# Minibinder changes against an archaeal HD/PDEase domain-containing protein

The target is an HD/PDEase domain-containing protein from Archaea.

Target sequence: MITEEKALELLEEHDLPEGIINHSKAVSSRATEIAKRILQADEEVLRIAGLLHDIGKTKCIGNENNKPIKQHPAESGKILRRLGEGRLAKLCESHSPKQLAENSLKKHSLEEKILILSDMQTMEKEQISLDERLEDLISRYPEETRYIKNIKRSIPKYKKIRREINSKMDRPKSTK

Starting binder: MSLFTDLLSPAERDELEQLARLAEKSGHPRIQKAVRRLRRLARAGDARGAKRSLRDAYATYAPH

Folding the sequences together gives this model.
């Protein structure tokens, strides 16, 4: 598996904006914090997946033929599969609201759920509550896009993920 | 802003236009703050800072 040092190098090599790199570091930090509280969670894979989950944004900004930004989770998966990192690829592509809306939570691994929750508890580089994050995402667009429809359809699943993760930690934490 | 926009690629101009429209129509405080910072840097002649600010804001808030 890619090391933390190599993951940071990949973010720079793919010319990701500094704000996205800092966001990815904050998501990695939140994911490992949760993983340390859950005996069965793989902390190291979550550290690296947190750092790399938005790497697919390199295909969505500043290019002659930008892909839609909502496709960045799938683009992250493609980049990581080309590097031979199939497990990381599956984790990083899982943070798609469309994928979450369309699929049963039974198909998501523990690590996928931790990554999804950690991303939804991080705004830019700050830790915020799930409810605040949902409010921010929904309020960004004056018209209800397909992306926003998928976020709204996934609200019960985001809340179920939060309940499941909180119940698995060795000590109760405030609900974010 | 016309001198700064002349330094942008066609893709970067499209990104700036999308972001500016979103800031105007949404009323979203974080997006409006990002656009104000970008414009402030451009007016100050800091083209590199303005470009970095554009890329960060677009990557964070891009319309779907």
């Amino acid at each position: 598996m890619i090391t933390e040092e190599k993951a940071l190098e990949l973010l720079e090599e793919h010319d990701l904006p500094e704000g996205i790199i800092n966001h990815s570091k904050a998501v990695s930090s939140r994911a490992t914090e949760i993983a340390k509280r859950i005996l069965q969670a793989d902390e190291e894979v979550l550290r690296i997946a947190g750092l790399l989950h938005d790497i697919g944004k390199t295909k969505c900004i500043g290019n002659e033929n930008n892909k839609p930004i909502k496709q960045h989770p799938a683009e992250s998966g493609k980049i990581l599969r080309r590097l031979g990192e199939g497990r990381l690829a599956k984790l990083c592509e899982s943070h798609s609201p469309k994928q979450l809306a369309e699929n049963s939570l039974k198909k998501h691994s523990l690590e996928e759920k931790i990554l999804i929750l950690s991303d939804m508890q991080t705004m830019e580089k700050e830790q915020i509550s799930l409810d605040e994050r949902l409010e921010d995402l929904i309020s960004r667009y004056p018209e209800e896009t397909r992306y926003i429809k998928n976020i709204k359809r996934s609200i019960p699943k985001y809340k179920k993920i939060r309940r499941e993760i909180n119940s698995k930690m060795d000590r109760p934490k405030s609900t974010k | 802003m016309s001198l700064f926009t002349d330094l942008l690629s066609p893709a970067e101009r499209d990104e700036l236009e999308q972001l500016a429209r979103l800031a105007e129509k949404s009323g979203h405080p974080r997006i409006q703050k990002a656009v104000r910072r970008l414009r402030r840097l451009a007016r100050a002649g800091d083209a590199r800072g303005a470009k970095r600010s554009l890329r960060d804001a677009y990557a964070t808030y891009a319309p779907h």

All structures and binding effects described here are computed predictions, and none has been measured.

## Helix 2 and the terminal loops

The first candidate carries L38->I in binder helix 2, where the leucine has no stable contact with the target. The predicted effect on affinity is beneficial, and the candidate replaces the starting design as the reference. I38 does not reach the target either, but binder K25 gains a salt bridge with target E143, and binder S26 settles against target R140 and P142. The branched side chain may act indirectly, by adjusting how the binder's helices sit together.

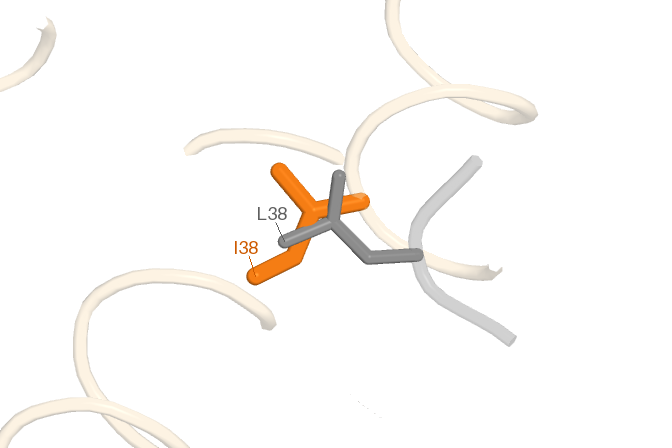
L38->I, with no target residue near enough to draw; close-ups show the old side chain in gray, the new one in orange and target residues in blue. Only one of the repeated predictions is pictured each time, with dashes for its possible hydrogen bonds; a bond that most other predictions lack is treated as absent in the text.

The next change, S9->N, replaces a serine in the binder's N-terminal loop that makes no lasting target contact. The variant is predicted to bind about as well as the reference. The asparagine also finds no steady partner, which probably explains the result, and the change is not kept.

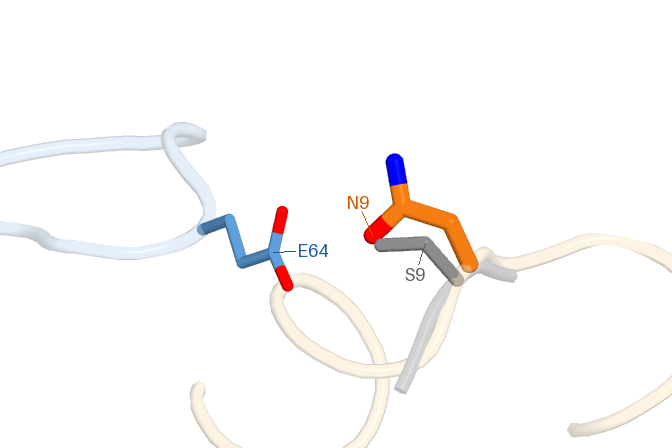
S9->N beside target E64.

A third candidate combines S2->P, R37->E and H64->Q. Binder S2 and R37 have no stable target contacts, while the C-terminal H64 lies against target I69, K70 and Y147. With these changes, the binder's hold on the target is expected to tighten, and all three enter the reference. Q64 hydrogen-bonds to target K57 and rests on I69, H72 and Y147, and the backbone of binder A11 gains a hydrogen bond to target E64. P2 and E37 remain out of contact. The flexible glutamine amide suits a lysine partner and is a plausible contributor, but its share is not isolated.

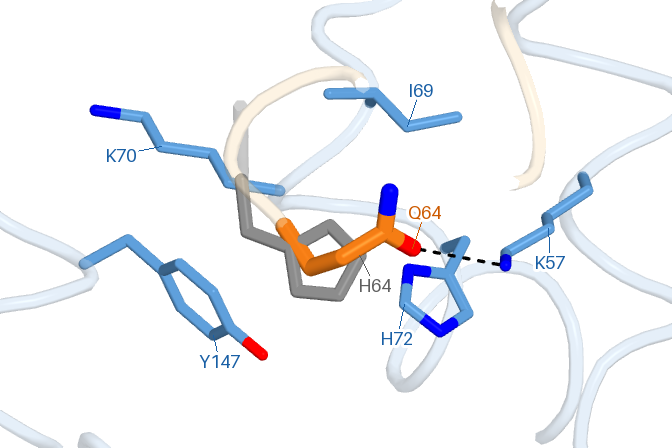
H64->Q among target K57, I69, K70, H72 and Y147.

The binder is next changed by A11->G, P63->V and Q64->H. In the reference, A11 touches and hydrogen-bonds to target E64, P63 lies on target Y141 and Y147, and Q64 bonds to target K57. What follows in the prediction is a large impairment of binding. G11 loses E64, V63 stays on the tyrosines, and H64 trades K57 for hydrogen bonds to target Y141 and the backbone of I69 and K70. Binder S26, H28 and Y61 also lose packing. Glycine in a helix and the removal of a proline could each add flexibility, so the cause remains open.

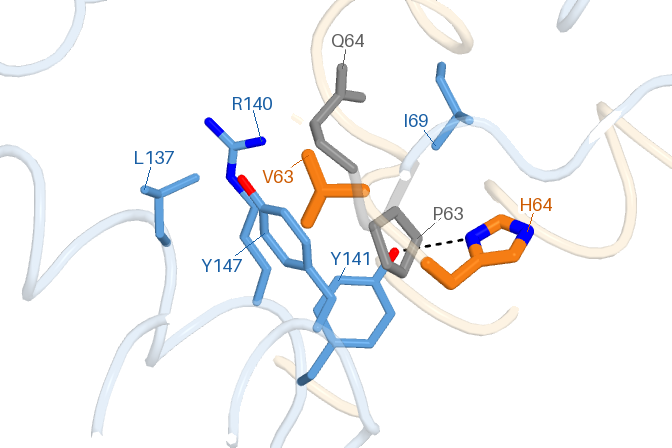
Q64->H and P63->V with target I69, L137, R140, Y141 and Y147, the old binder superimposed on the new pose.

## The surface around target R140

S26->D alters a serine in binder helix 1 that rests against target R140 and P142. If it is introduced, the computed verdict for binding is essentially no change, and the reference keeps serine. D26 makes no stable contact, and binder R30 loses its salt bridge to target E126. Meanwhile, binder H28 gains a hydrogen bond to target S139 and binder P63 reaches target T145, which may offset the losses.

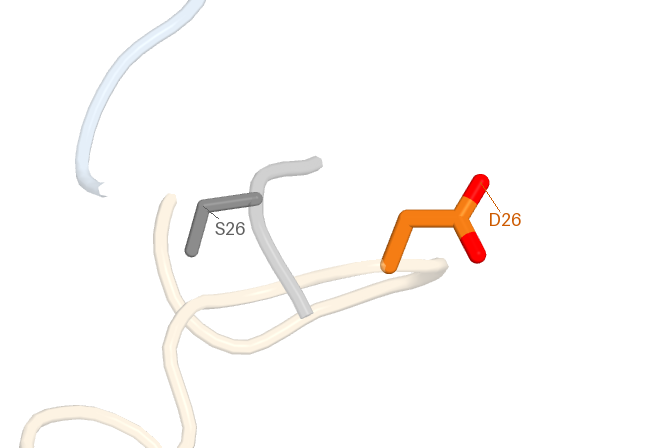
S26->D, with the old binder superimposed on the new pose and no target residue near enough to draw.

The following candidate carries S9->Y, D56->N and T60->K. Binder S9 now hydrogen-bonds to target E64. In binder helix 3, D56 touches target P17 and bonds to the backbone of G19, while T60 touches target E124 and bonds through its own backbone to R140. The predicted effect on affinity is strongly detrimental. No reliable bound arrangement emerges, so new contacts cannot be described and the loss cannot be assigned to one change.

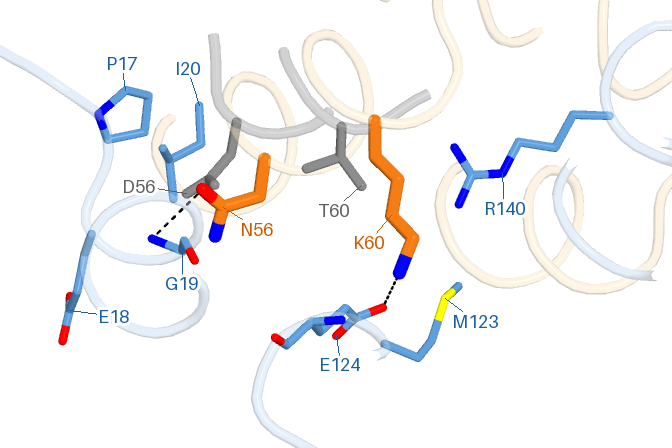
T60->K and D56->N with target P17, E18, G19, I20, M123, E124 and R140.

T60->D changes the same threonine alone, where it lies against target E124. This variant is modelled as a far worse binder than the reference. The backbone bond to target R140 survives, but D60 places a negative charge close to E124. Binder R30 loses target E126, and binder D56 loses target P17. Repulsion between carboxylates is a likely cost at a site where neutral threonine fits.

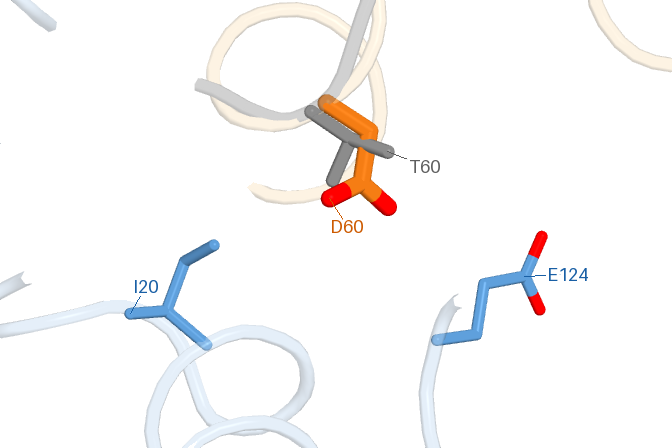
T60->D beside target I20 and E124.

## Helix 3 against target I20 and I61

A59->E replaces a binder alanine that nestles against target I20 and I61 and bonds through its backbone to target K57. Provided glutamate is present, the binder's hold is predicted to loosen sharply. The complex has no dependable pose. A space lined by isoleucines and suited to a methyl group probably accommodates neither the length nor the charge of glutamate.

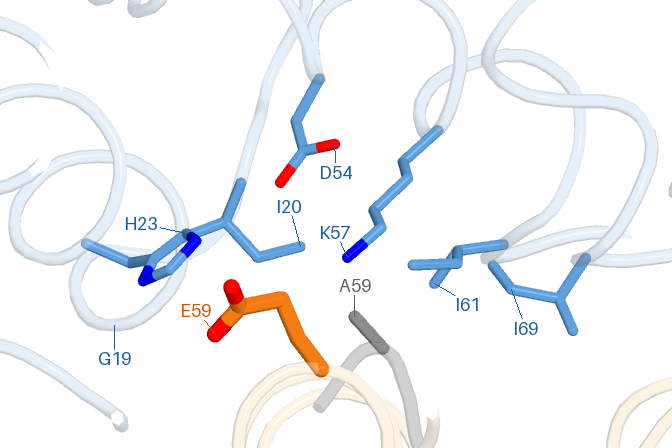
A59->E among target G19, I20, H23, D54, K57, I61 and I69.

The neighbouring binder position is changed by Y58->F, which removes the hydroxyl from a ring lying on target I61. The expected consequence for binding is impairment. F58 only grazes target C60 and I61. The hydroxyl may help seat the ring, although no hydrogen bond from it to the target is evident.

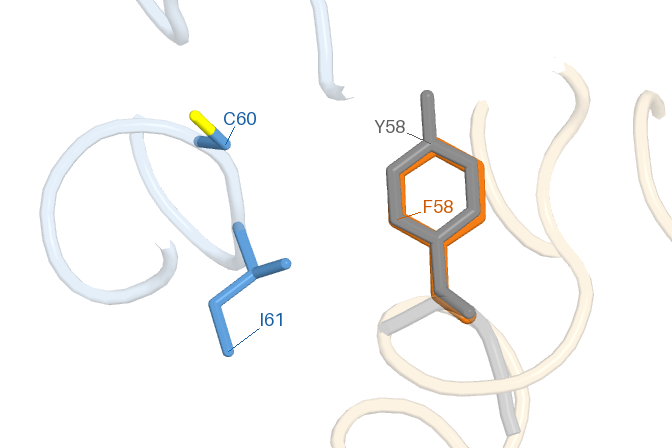
Y58->F beside target C60 and I61.

Another candidate combines A11->F, A59->I and Q64->S. These binder positions contact, respectively, target E64, the I20 and I61 pair, and the patch of K57, I69, H72 and Y147. If the three are introduced, the predicted verdict is severe impairment. F11 lies on target N63 and E64, and I59 touches target I20, K57, C60, I61 and I69. S64 contacts only target K70. Binder E15 loses its hydrogen bonds to target G62 and N66, and binder R30 loses target E126. The wider contacts of I59 may reflect crowding that displaces the binder, though the other changes could also be responsible.

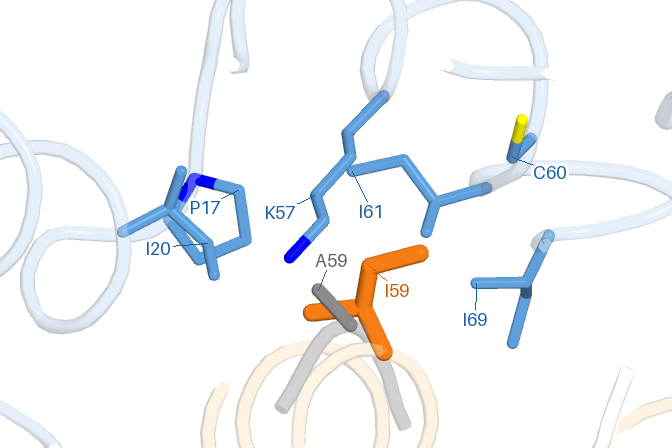
A59->I among target P17, I20, K57, C60, I61 and I69.

## Helices 1 and 2 and their neighbours

D6->P, I38->L and R43->E alter one loop residue and two helix 2 residues of the binder, none in steady contact with the target. Their computed effect on affinity is strongly detrimental. The new residues also stay clear, yet binder A11 loses target E64 and binder S26 loses target R140. The S26 contact first appeared with I38, so the reversal may contribute. Direct contacts do not explain the size of the drop.

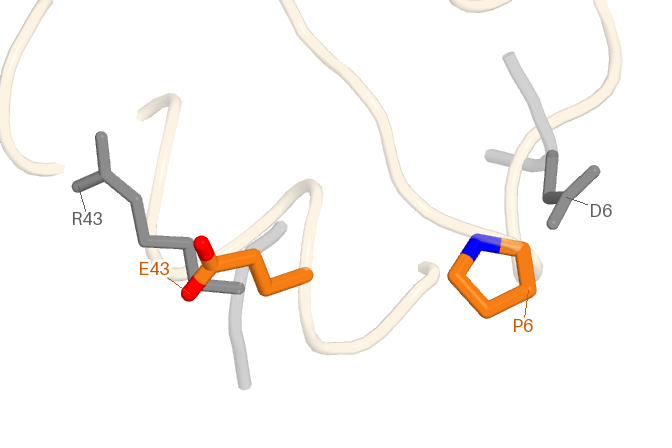
D6->P and R43->E, with the old binder superimposed on the new pose and no target residue near enough to draw.

The next candidate has E12->Y, R30->K and A59->Q. Binder E12 brushes target G62, R30 forms salt bridges with target E124 and E126, and A59 sits against target I20 and I61. The variant is predicted to be a much worse binder than the reference. Y12 lies on G62, and Q59 retains the alanine's contacts while adding a hydrogen bond to target K57. K30 holds E124 without E126, and binder A11 loses target E64. A polar group among the isoleucines may cost more than its bond returns, and lysine lacks arginine's broad charged head. Neither effect is isolated.

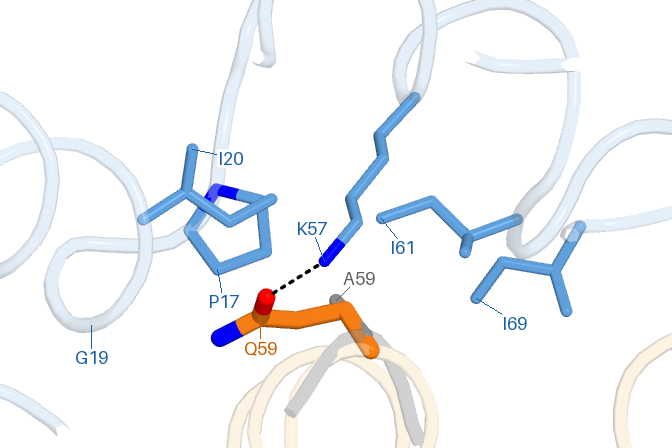
A59->Q among target P17, G19, I20, K57, I61 and I69.

L22->W, T60->R and Q64->F enlarge binder residues that touch target Y141, E124 and the K57 patch, respectively. With all three present, the modelled hold on the target loosens greatly. W22 loses Y141, and R60 keeps the threonine's contacts without forming a salt bridge to E124. F64 leaves K57 to lie on target P68 and pair with the backbone of I69 and K70. Binder A11 again loses target E64. The added bulk may fit poorly at any of these sites, and phenylalanine cannot replace the glutamine's side-chain hydrogen bond.

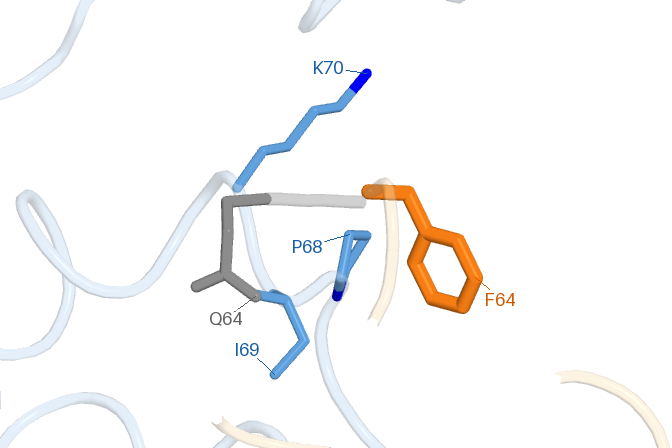
Q64->F with target P68, I69 and K70, the old binder superimposed on the new pose.

The binder is then changed by L22->I alone, at the helix 1 contact with target Y141. No appreciable net effect on binding is predicted, and leucine is retained. I22 still rests on Y141, although binder H28 loses its packing against target S139. A hydrophobic side chain of the same size appears to serve equally well.

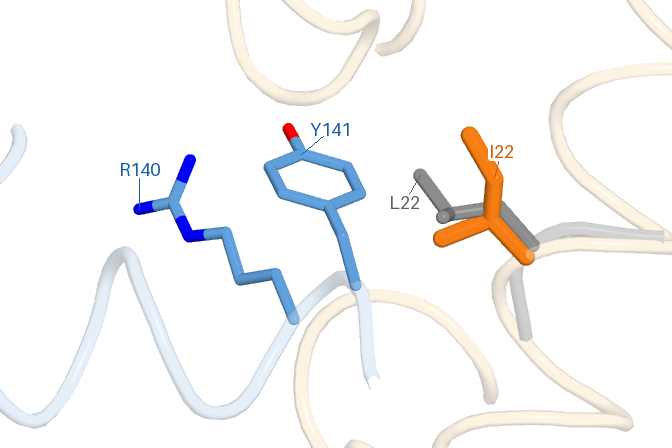
L22->I beside target R140 and Y141.

R30->H replaces the binder arginine that bridges target E124 and E126. If it is introduced, the expected verdict for binding is impairment. H30 makes only marginal contact with E124, and binder A11 loses target E64. Histidine is shorter and mostly uncharged at neutral pH, so it probably cannot engage this acidic pair.

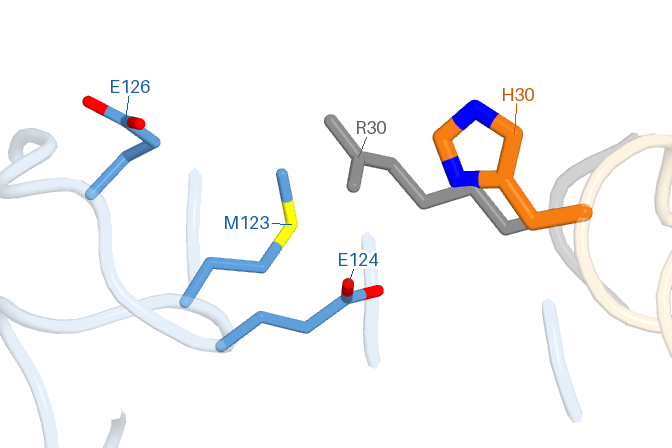
R30->H with target M123, E124 and E126.

A11->I, E15->A and L22->N all fall in binder helix 1. A11 contacts target E64, E15 hydrogen-bonds to target N66 and the backbone of G62, and L22 lies on target Y141. Little or no effect on affinity is expected, and the reference stands. I11 skims target N63 and N66, A15 has no stable contact, and N22 skims target R140 and Y141. Binder H28, Y58 and Q64 also lose some packing. However, binder R21 gains a salt bridge to target E143 and binder P63 reaches target E144. Either these gains compensate or the original helix 1 contacts contribute modestly.

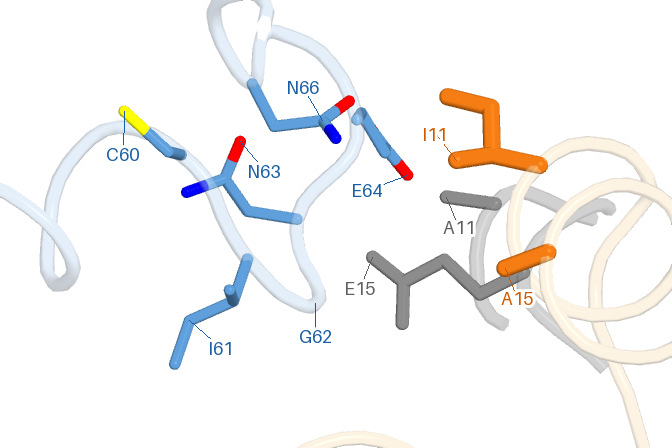
A11->I and E15->A with target C60, I61, G62, N63, E64 and N66.

## The N-terminal loop against target E64

S9->N is now applied to the current reference, in which the binder's serine hydrogen-bonds to target E64. The variant is predicted to bind better than the reference and takes its place. N9 hydrogen-bonds to the backbone of target G62 while resting on E64. Binder E15 gains packing against target I61, and binder A11 gives up E64. The same change was neutral earlier, when position 9 had no steady contact. The intervening changes may have brought the loop close enough for the longer amide to reach G62.

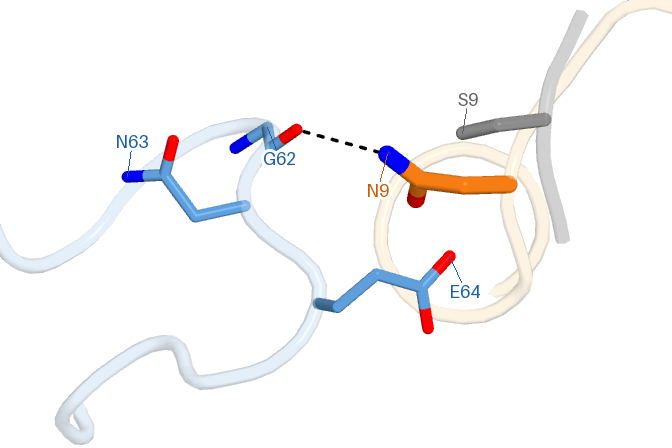
S9->N with target G62, N63 and E64.

## What the target favors

The best design carries S2->P, S9->N, R37->E, L38->I and H64->Q. It has a confidently modelled interface and is predicted to bind far better than the starting design.

Final binder: MPLFTDLLNPAERDELEQLARLAEKSGHPRIQKAVREIRRLARAGDARGAKRSLRDAYATYAPQ

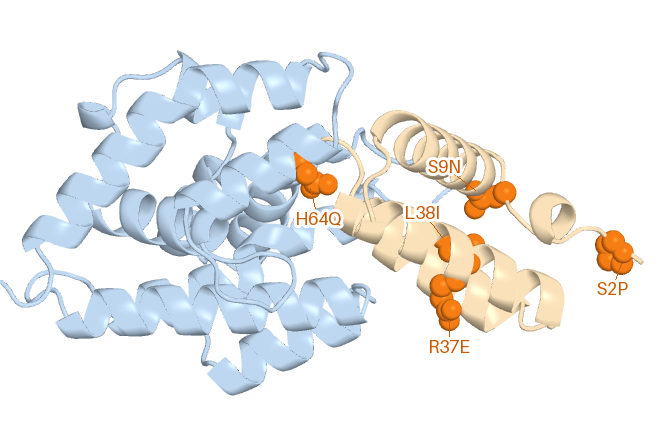
The final complex, with the target in pale blue, the binder in pale orange and side chains that differ from the start as orange spheres.

The predictions favor a closely fitted binder helix 3, with small A59 against target I20 and I61, Y58 on target I61 and neutral T60 beside target E124. They also favor the long, positive R30 facing target E124 and E126. Amides suit both ends of the binder: N9 at the backbone of target G62, once the loop is within reach, and Q64 at target K57, although Q64 is never tested alone. I38 is preferred despite having no direct contact.

Binder H28, I31, R55, Y61 and A62 maintain contacts around target D136, R140, D15, Y141 and I69, but their alternatives are untested. Binder positions 22 and 26 appear more tolerant, accepting isoleucine and aspartate, respectively.

The clearest changes to avoid are acidic side chains at binder positions 59 and 60, histidine at 30 and phenylalanine at 58. Every candidate with a larger residue at 59 or 60 is predicted to bind far worse, though most carry other changes too. Added contacts alone do not ensure better predicted binding to this target, and a change is best judged in the design that will carry it.